The target is the Ribonucleases P/MRP subunit Pop8-like domain-containing protein from Agaricomycetes.

Target sequence: MPRKLSSSYRYIRFAVSPPSTDALLLRKLIQDALGQSFGLTSSHTYLDILSLSEDGTTLVIRIGSNDAPKLLAAVTASTASPRLSFVKDSTFLPALLCAEPLS

Starting minibinder sequence: SVIRELRNNQLIIVKGLYLELKEAENPEEFLEDYWREFRKNSSMPEIAEIEIELKKKFYRKLKENGFSEEEIKEIFGPMYREVILGLN

Predicted structure:
Amino acid sequence: MPRKLSSSYRYIRFAVSPPSTDALLLRKLIQDALGQSFGLTSSHTYLDILSLSEDGTTLVIRIGSNDAPKLLAAVTASTASPRLSFVKDSTFLPALLCAEPLS
Amino acid sequence: SVIRELRNNQLIIVKGLYLELKEAENPEEFLEDYWREFRKNSSMPEIAEIEIELKKKFYRKLKENGFSEEEIKEIFGPMYREVILGLN
Repeated sequence: MPRKLSSSYRYIRFAVSPPSTDALLLRKLIQDALGQSFGLTSSHTYLDILSLSEDGTTLVIRIGSNDAPKLLAAVTASTASPRLSFVKDSTFLPALLCAEPLS
Repeated sequence: SVIRELRNNQLIIVKGLYLELKEAENPEEFLEDYWREFRKNSSMPEIAEIEIELKKKFYRKLKENGFSEEEIKEIFGPMYREVILGLN
């Protein structure tokens, strides 16, 4: 049986509007959204900010695969600003970073 | 273009790869699976060039983070020689 890449993590790309280059603000915004939607314990969910574009319009994060649905739901429900709008997710980061499929 | 986007994001890709490698139970097996997935998702000839560039950047990332040559050799396995020859 062929081996396949293990996927404990999921990478998510968000569009950020209005633009923000403040990574700490964006992290807190996500943490607060999780807390608002799923309670205080959820606001401590581990996540990595991998990239925030120079123009502040694109955010890429890494999160545990089990936590990704909760994070997406919380961010979508949030009314906070800046707004994080889901663009794409993937268990394989190079596939996420391209506007088109690799193949 | 996919090629331009991959080239423009190489450092982000290497950062993600490093984070996953640090948490892998078997780093060599993880890297073999990673590059297989990279090649599986591409039919463009330029992808081979990008793969080599990424491997070199990843090698440098490991050196920057204090990995010894012996540790890197163990992690890279069969691909170690290809990567170090390309650093010149």

All structures and binding effects described here are predicted by computation, and none has been measured in a laboratory.

## Mutant 1: I12D

I12D reduces predicted binding relative to the starting design, which remains the parent. Ile12, in binder helix 1, rests against target Ser51 and Leu97, whereas the mutant cannot be placed reliably on the target. A short, charged side chain probably suits this partly nonpolar site poorly.

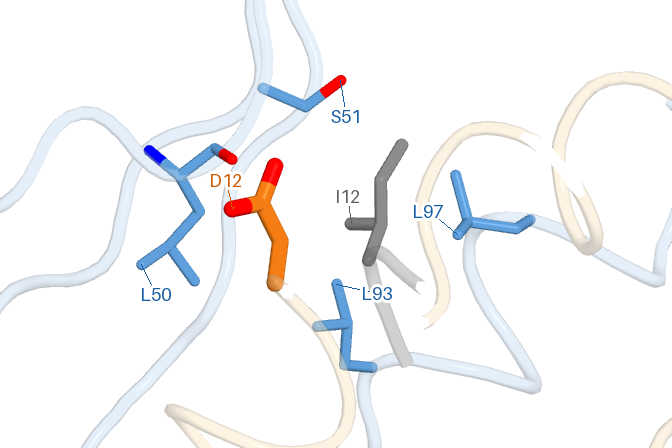
I12D, with the old side chain in gray, the new one in orange, and target Leu50, Ser51, Leu93 and Leu97 in blue. Here and below, any dashes link polar atoms that lie close in one sampled model; only those that persist from model to model count as bonds in the text.

## Mutant 2: E20M+E23V+N41Y

E20M+E23V+N41Y ranks far worse than the parent. Binder Glu20 originally hydrogen-bonds to target Tyr11, while Glu23 hydrogen-bonds to target Tyr9 and forms a salt bridge with Arg62. In helix 2, binder Asn41 meets target Leu102 and Ser103. Methionine and valine cannot reproduce the glutamates' polar interactions, but with three substitutions and no dependable model of the complex, the cause stays open.

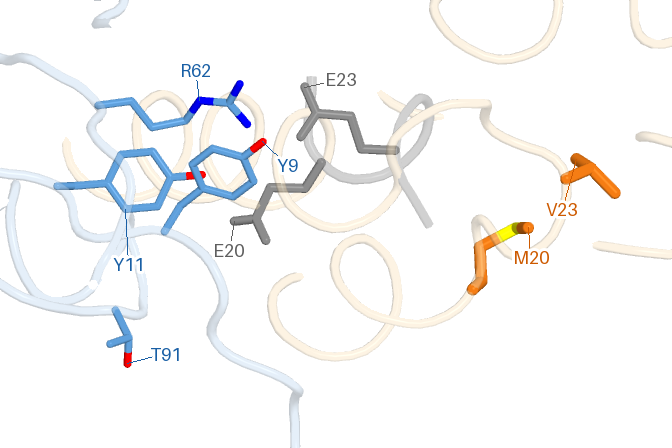
E20M and E23V overlaid on the parent's pose, near target Tyr9, Tyr11 and Arg62.

## Mutant 3: I13R+D33T+E37L

With I13R+D33T+E37L, computed binding goes down sharply. In the parent, Ile13 lies against target Pro94 and Leu97, Asp33 pairs with target Arg3, and Glu37 contacts target Leu5 and Phe92. The mutant's binding mode is uncertain. Placing a charge on a hydrophobic patch and removing a salt bridge could both contribute.

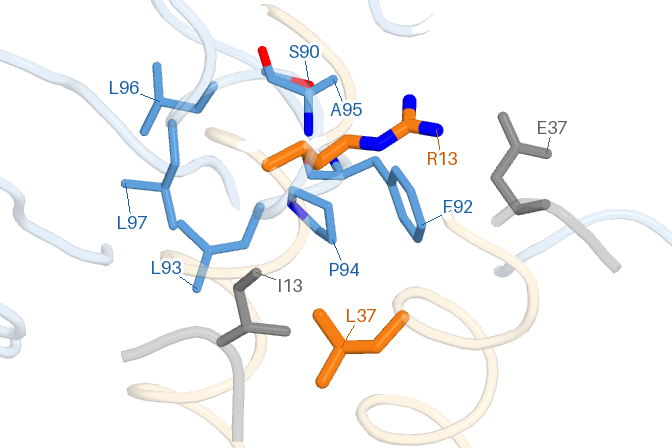
I13R and E37L superimposed on the parent's pose, beside target Phe92, Pro94 and Leu97.

## Mutant 4: M44S

M44S leaves predicted binding essentially unchanged and is not kept. Neither methionine nor serine at this binder loop position makes a persistent contact with the target, consistent with the neutral result.

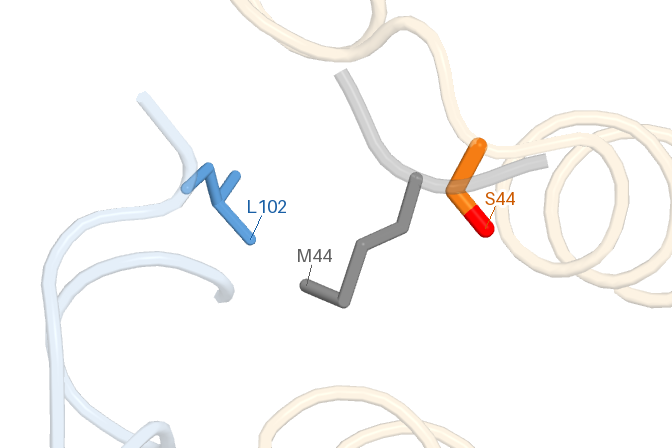
M44S, shown with target Leu102.

## Mutant 5: V2M+E5F+D33E

V2M+E5F+D33E underperforms the parent in silico. Before substitution, binder Val2 touches target Leu102, Glu5 lies along target Cys98 and Ala99 and hydrogen-bonds to the latter's backbone, and Asp33 pairs with target Arg3. A phenylalanine side chain cannot make that hydrogen bond, but the modelled complex is too uncertain to single out any substitution.

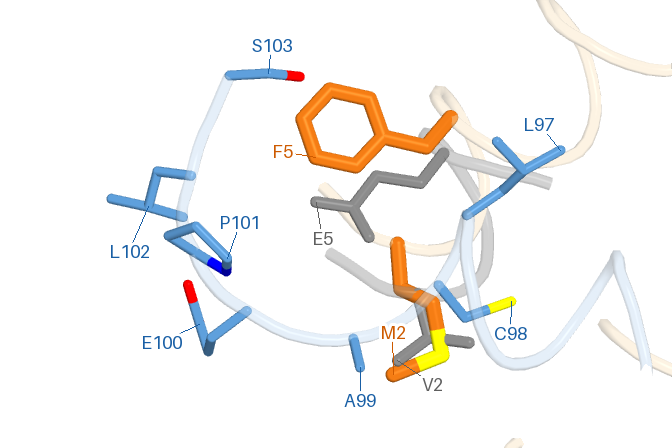
V2M and E5F alongside the target segment from Leu97 to Ser103.

## Mutant 6: K15F+D33W+S42E

Predicted binding is greatly reduced by K15F+D33W+S42E. The parent's Lys15 leans on target Leu50, its Asp33 engages target Arg3 and Leu5, and its loop residue Ser42 only grazes target Leu102. No reliable arrangement emerges for the mutant. Tryptophan adds bulk and removes a favorable charge, although its effect cannot be separated from the others.

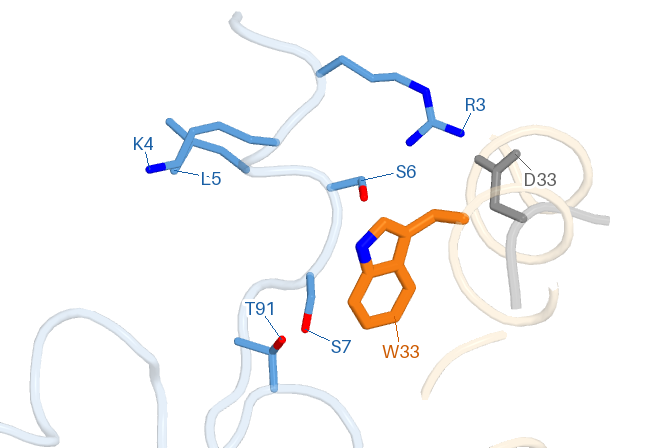
D33W near target Arg3, Lys4 and Leu5.

## Mutant 7: E20D

E20D improves predicted binding, and this mutant becomes the parent. Binder Asp20 keeps the hydrogen bond and packing with target Tyr11 and adds a salt bridge to Arg62. The backbones of binder Gly16 and Leu19 also gain hydrogen bonds to target Tyr11 and Arg62, respectively.

Aspartate is one methylene shorter than glutamate, which may let this part of helix 1 settle closer to the target's strands. The gains apparently outweigh the loss of contacts from binder Val2, Ile12 and Glu23 to target Leu102, Leu97 and Tyr9, the last of these a hydrogen bond.

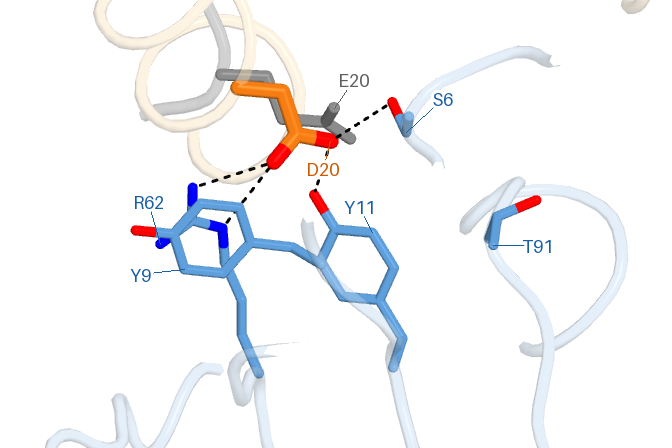
E20D among target Tyr9, Tyr11 and Arg62.

## Mutant 8: E5R

Computed binding goes up with E5R, which is carried forward alongside E20D. Where binder Glu5 hydrogen-bonds to the backbone of target Ala99, Arg5 bonds to that of Cys98, lies against Cys98 and Glu100, and forms a salt bridge with Glu100. A long, positive side chain plausibly complements this acidic target loop better. Elsewhere, binder Val2 gains contact with target Cys98, and binder Asn41 leaves target Leu102.

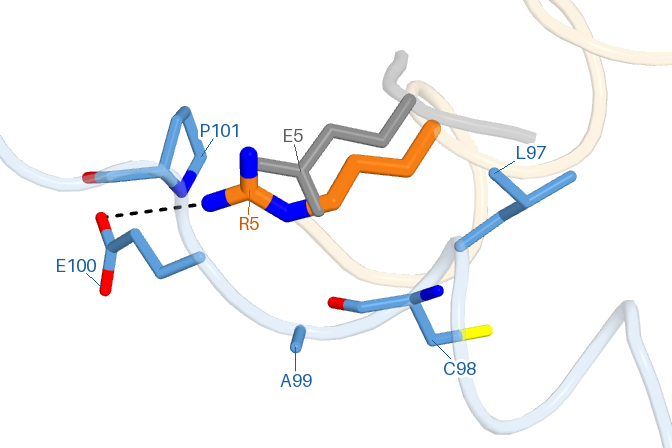
E5R beside target Cys98, Ala99 and Glu100.

## Mutant 9: R5I+L19Q+E23D

R5I+L19Q+E23D ranks much worse than the new parent. Binder Ile5 touches target Leu97 and Cys98 but lacks arginine's hydrogen bond and salt bridge. The other substitutions add polar contacts, Gln19 with target Asp48 and Arg62, and Asp23 with target Tyr9 and Arg62. These may fail to repay the loss of Arg5 or the cost of stripping water from polar groups.

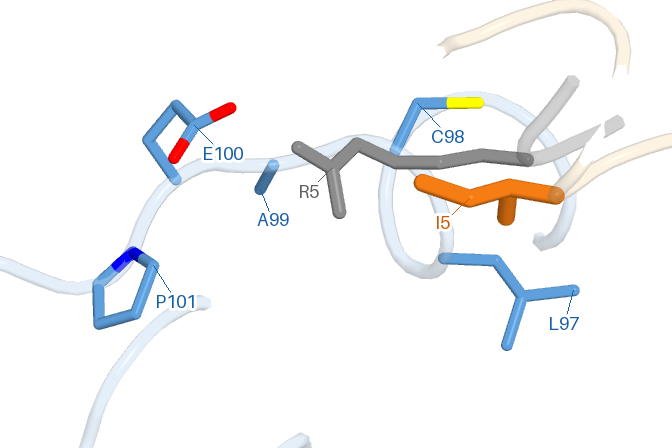
R5I with target Leu97, Cys98 and Glu100.

## Mutant 10: I12E+E29L+D33E

I12E+E29L+D33E underperforms by a wide margin in silico. Binder Ile12 sits against target Ser51 and Leu97 in the current parent, while Glu12 merely brushes Leu50, Ser51 and Leu93. Binder Glu33 loses aspartate's salt bridge to target Arg3, and Leu29 gives up a marginal contact with the same residue. The result agrees with I12D in suggesting that an acid is unsuitable at position 12, though here that change is not isolated.

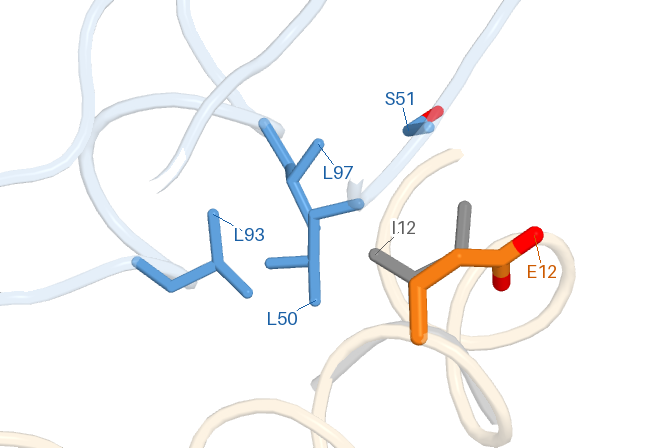
I12E facing target Leu50, Ser51, Leu93 and Leu97.

## Mutant 11: F38G

F38G lowers computed binding. The ring of Phe38, in binder helix 2, contacts target Phe92 and Pro94, whereas glycine scarcely reaches Phe92. Binder Phe30, Asp33 and Tyr34 also lose contacts, and new ones from Glu23 and Met44 do not compensate. The ring likely helps seat helix 2, and glycine's flexibility may additionally weaken the helix.

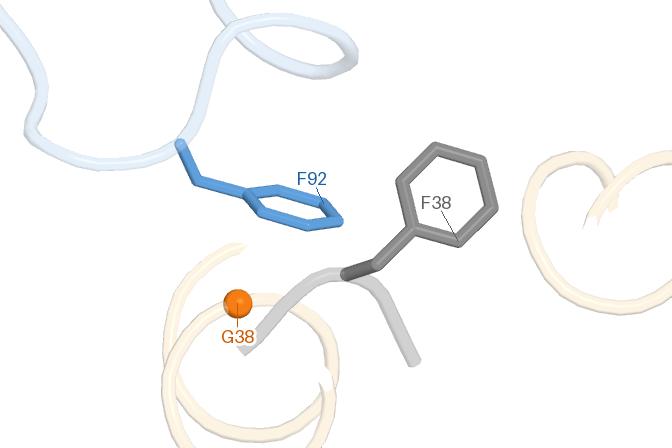
F38G near target Phe92, with the parent binder overlaid on the mutant's pose.

## Mutant 12: K56R

K56R ranks about level with the parent, which is retained. The substitution preserves a positive charge in binder helix 3, where neither side chain consistently reaches the target.

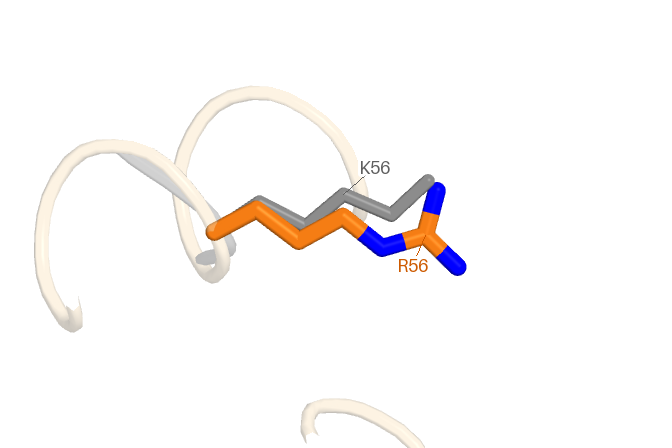
K56R, with no target residue near enough to be drawn.

## Mutant 13: D20W

D20W strongly reduces predicted binding. Binder Asp20 engages both target Tyr11 and Arg62, but Trp20 makes only a glancing contact with Arg62. The backbone hydrogen bonds of binder Gly16 and Leu19 disappear, as does the contact between binder Lys15 and target Leu50. The large, uncharged ring probably prevents the close approach that aspartate allows.

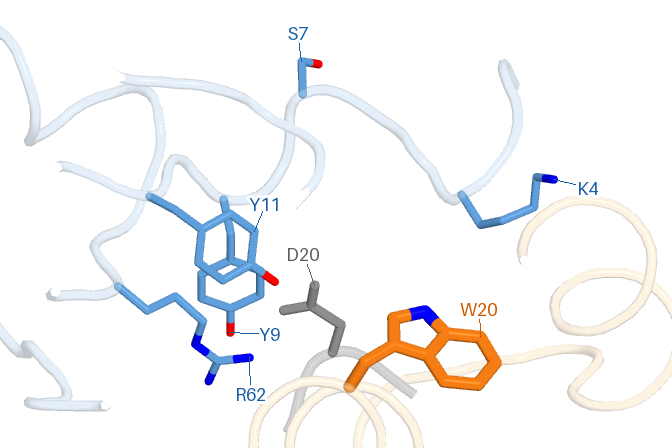
D20W beside target Tyr9, Tyr11 and Arg62.

## Mutant 14: L11D+N41L+K56R

L11D+N41L+K56R outperforms the parent in silico, and all three substitutions are carried forward. Binder Asn41 only skims target Phe92, whereas Leu41 nestles among Phe92, Pro94, Ala95 and Cys98. Binder positions 11 and 56 have no lasting target contact before or after. Target Tyr11 meanwhile loses its hydrogen bond to binder Gly16 and its packing against Asp20.

Covering a hydrophobic patch with leucine is a plausible explanation, and K56R alone is neutral. No mutant separates N41L from L11D, however, so the gain belongs to the combination.

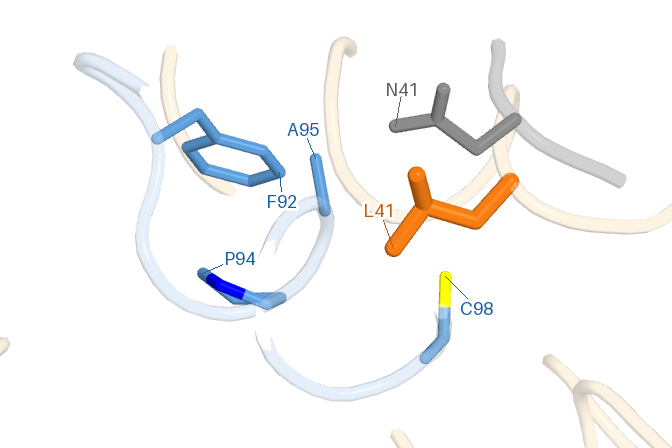
N41L among target Phe92, Pro94, Ala95 and Cys98.

## Mutant 15: R5K+G16V+F38D

Computed binding goes down steeply with R5K+G16V+F38D. Binder Lys5 preserves the salt bridge to target Glu100, and Val16 adds packing on target Tyr11, Leu50 and Leu93 where glycine makes little contact. Binder Asp38 touches target Phe92 in place of phenylalanine's contact with Pro94, while binder Leu6 and Ile12 lose packing. Valine may wedge helix 1 away, and aspartate brings a charge to a nonpolar surface, but neither effect is tested alone.

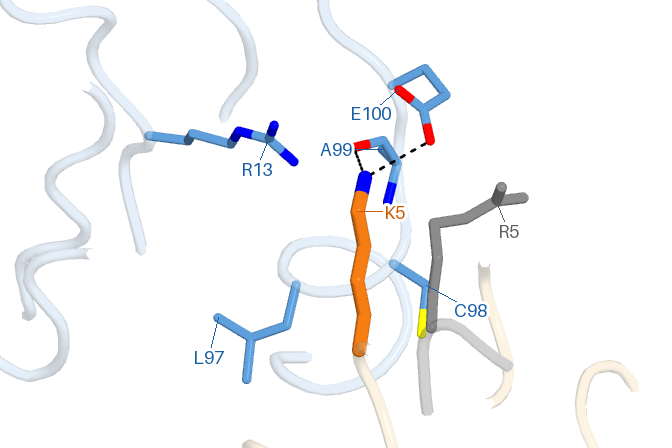
R5K near target Cys98, Ala99 and Glu100.

## Mutant 16: L19H

L19H ranks far worse than the parent. Leu19, in binder helix 1, lies against target Asp48 and Arg62, and its backbone hydrogen-bonds to Arg62. His19 retains only the packing on Arg62. A flat, polar ring may fit here less well than leucine's branched aliphatic side chain, disturbing the backbone interaction.

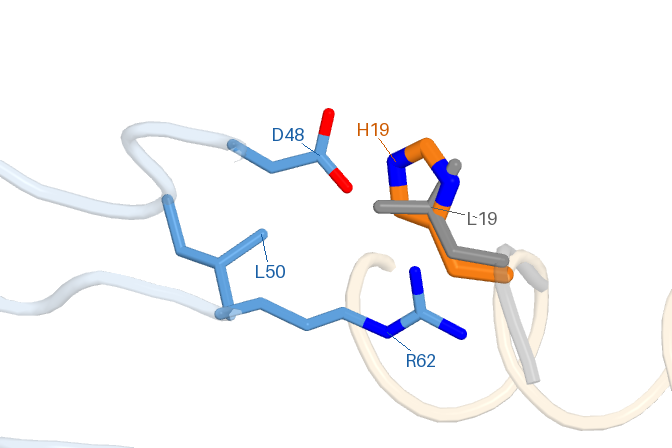
L19H with target Asp48, Leu50 and Arg62.

## The final design and the target's preferences

The best design overall is mutant 14, which carries E5R+L11D+E20D+N41L+K56R relative to the start. It ranks far better than the starting design, and its interface is predicted with confidence.

Final sequence: SVIRRLRNNQDIIVKGLYLDLKEAENPEEFLEDYWREFRKLSSMPEIAEIEIELKRKFYRKLKENGFSEEEIKEIFGPMYREVILGLN

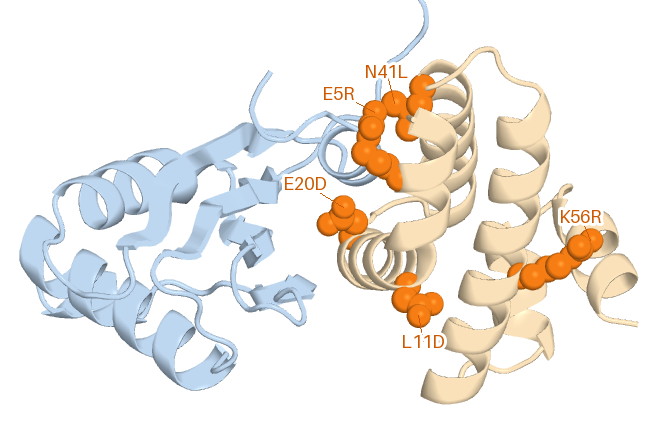
The final complex, with the target in pale blue, the binder in pale orange and the side chains that differ from the start as orange spheres.

Against the target's strands, the predictions favor a short acid at binder position 20 to engage target Tyr11 and Arg62. Aspartate ranks above glutamate and far above tryptophan. Beside it, leucine is strongly preferred to histidine at position 19. Near the beginning of helix 1, arginine at position 5 is favored over glutamate, probably because it pairs with target Glu100.

The target's hydrophobic stretch from Phe92 to Cys98 appears to call for nonpolar partners. Single substitutions support binder Ile12 and Phe38, while the case for Leu6, Ile13, Tyr34 and Leu41 rests on modelled contacts or combined substitutions. Binder positions 44 and 56 tolerate the replacements tried.

The predictions argue against an acid at binder position 12, removal of the ring at 38, a polar ring at 19 and a bulky aromatic at 20. More tentatively, they disfavor charges at 13 and 38, a larger residue at 16 and replacement of Asp33, all of which occur only alongside other substitutions.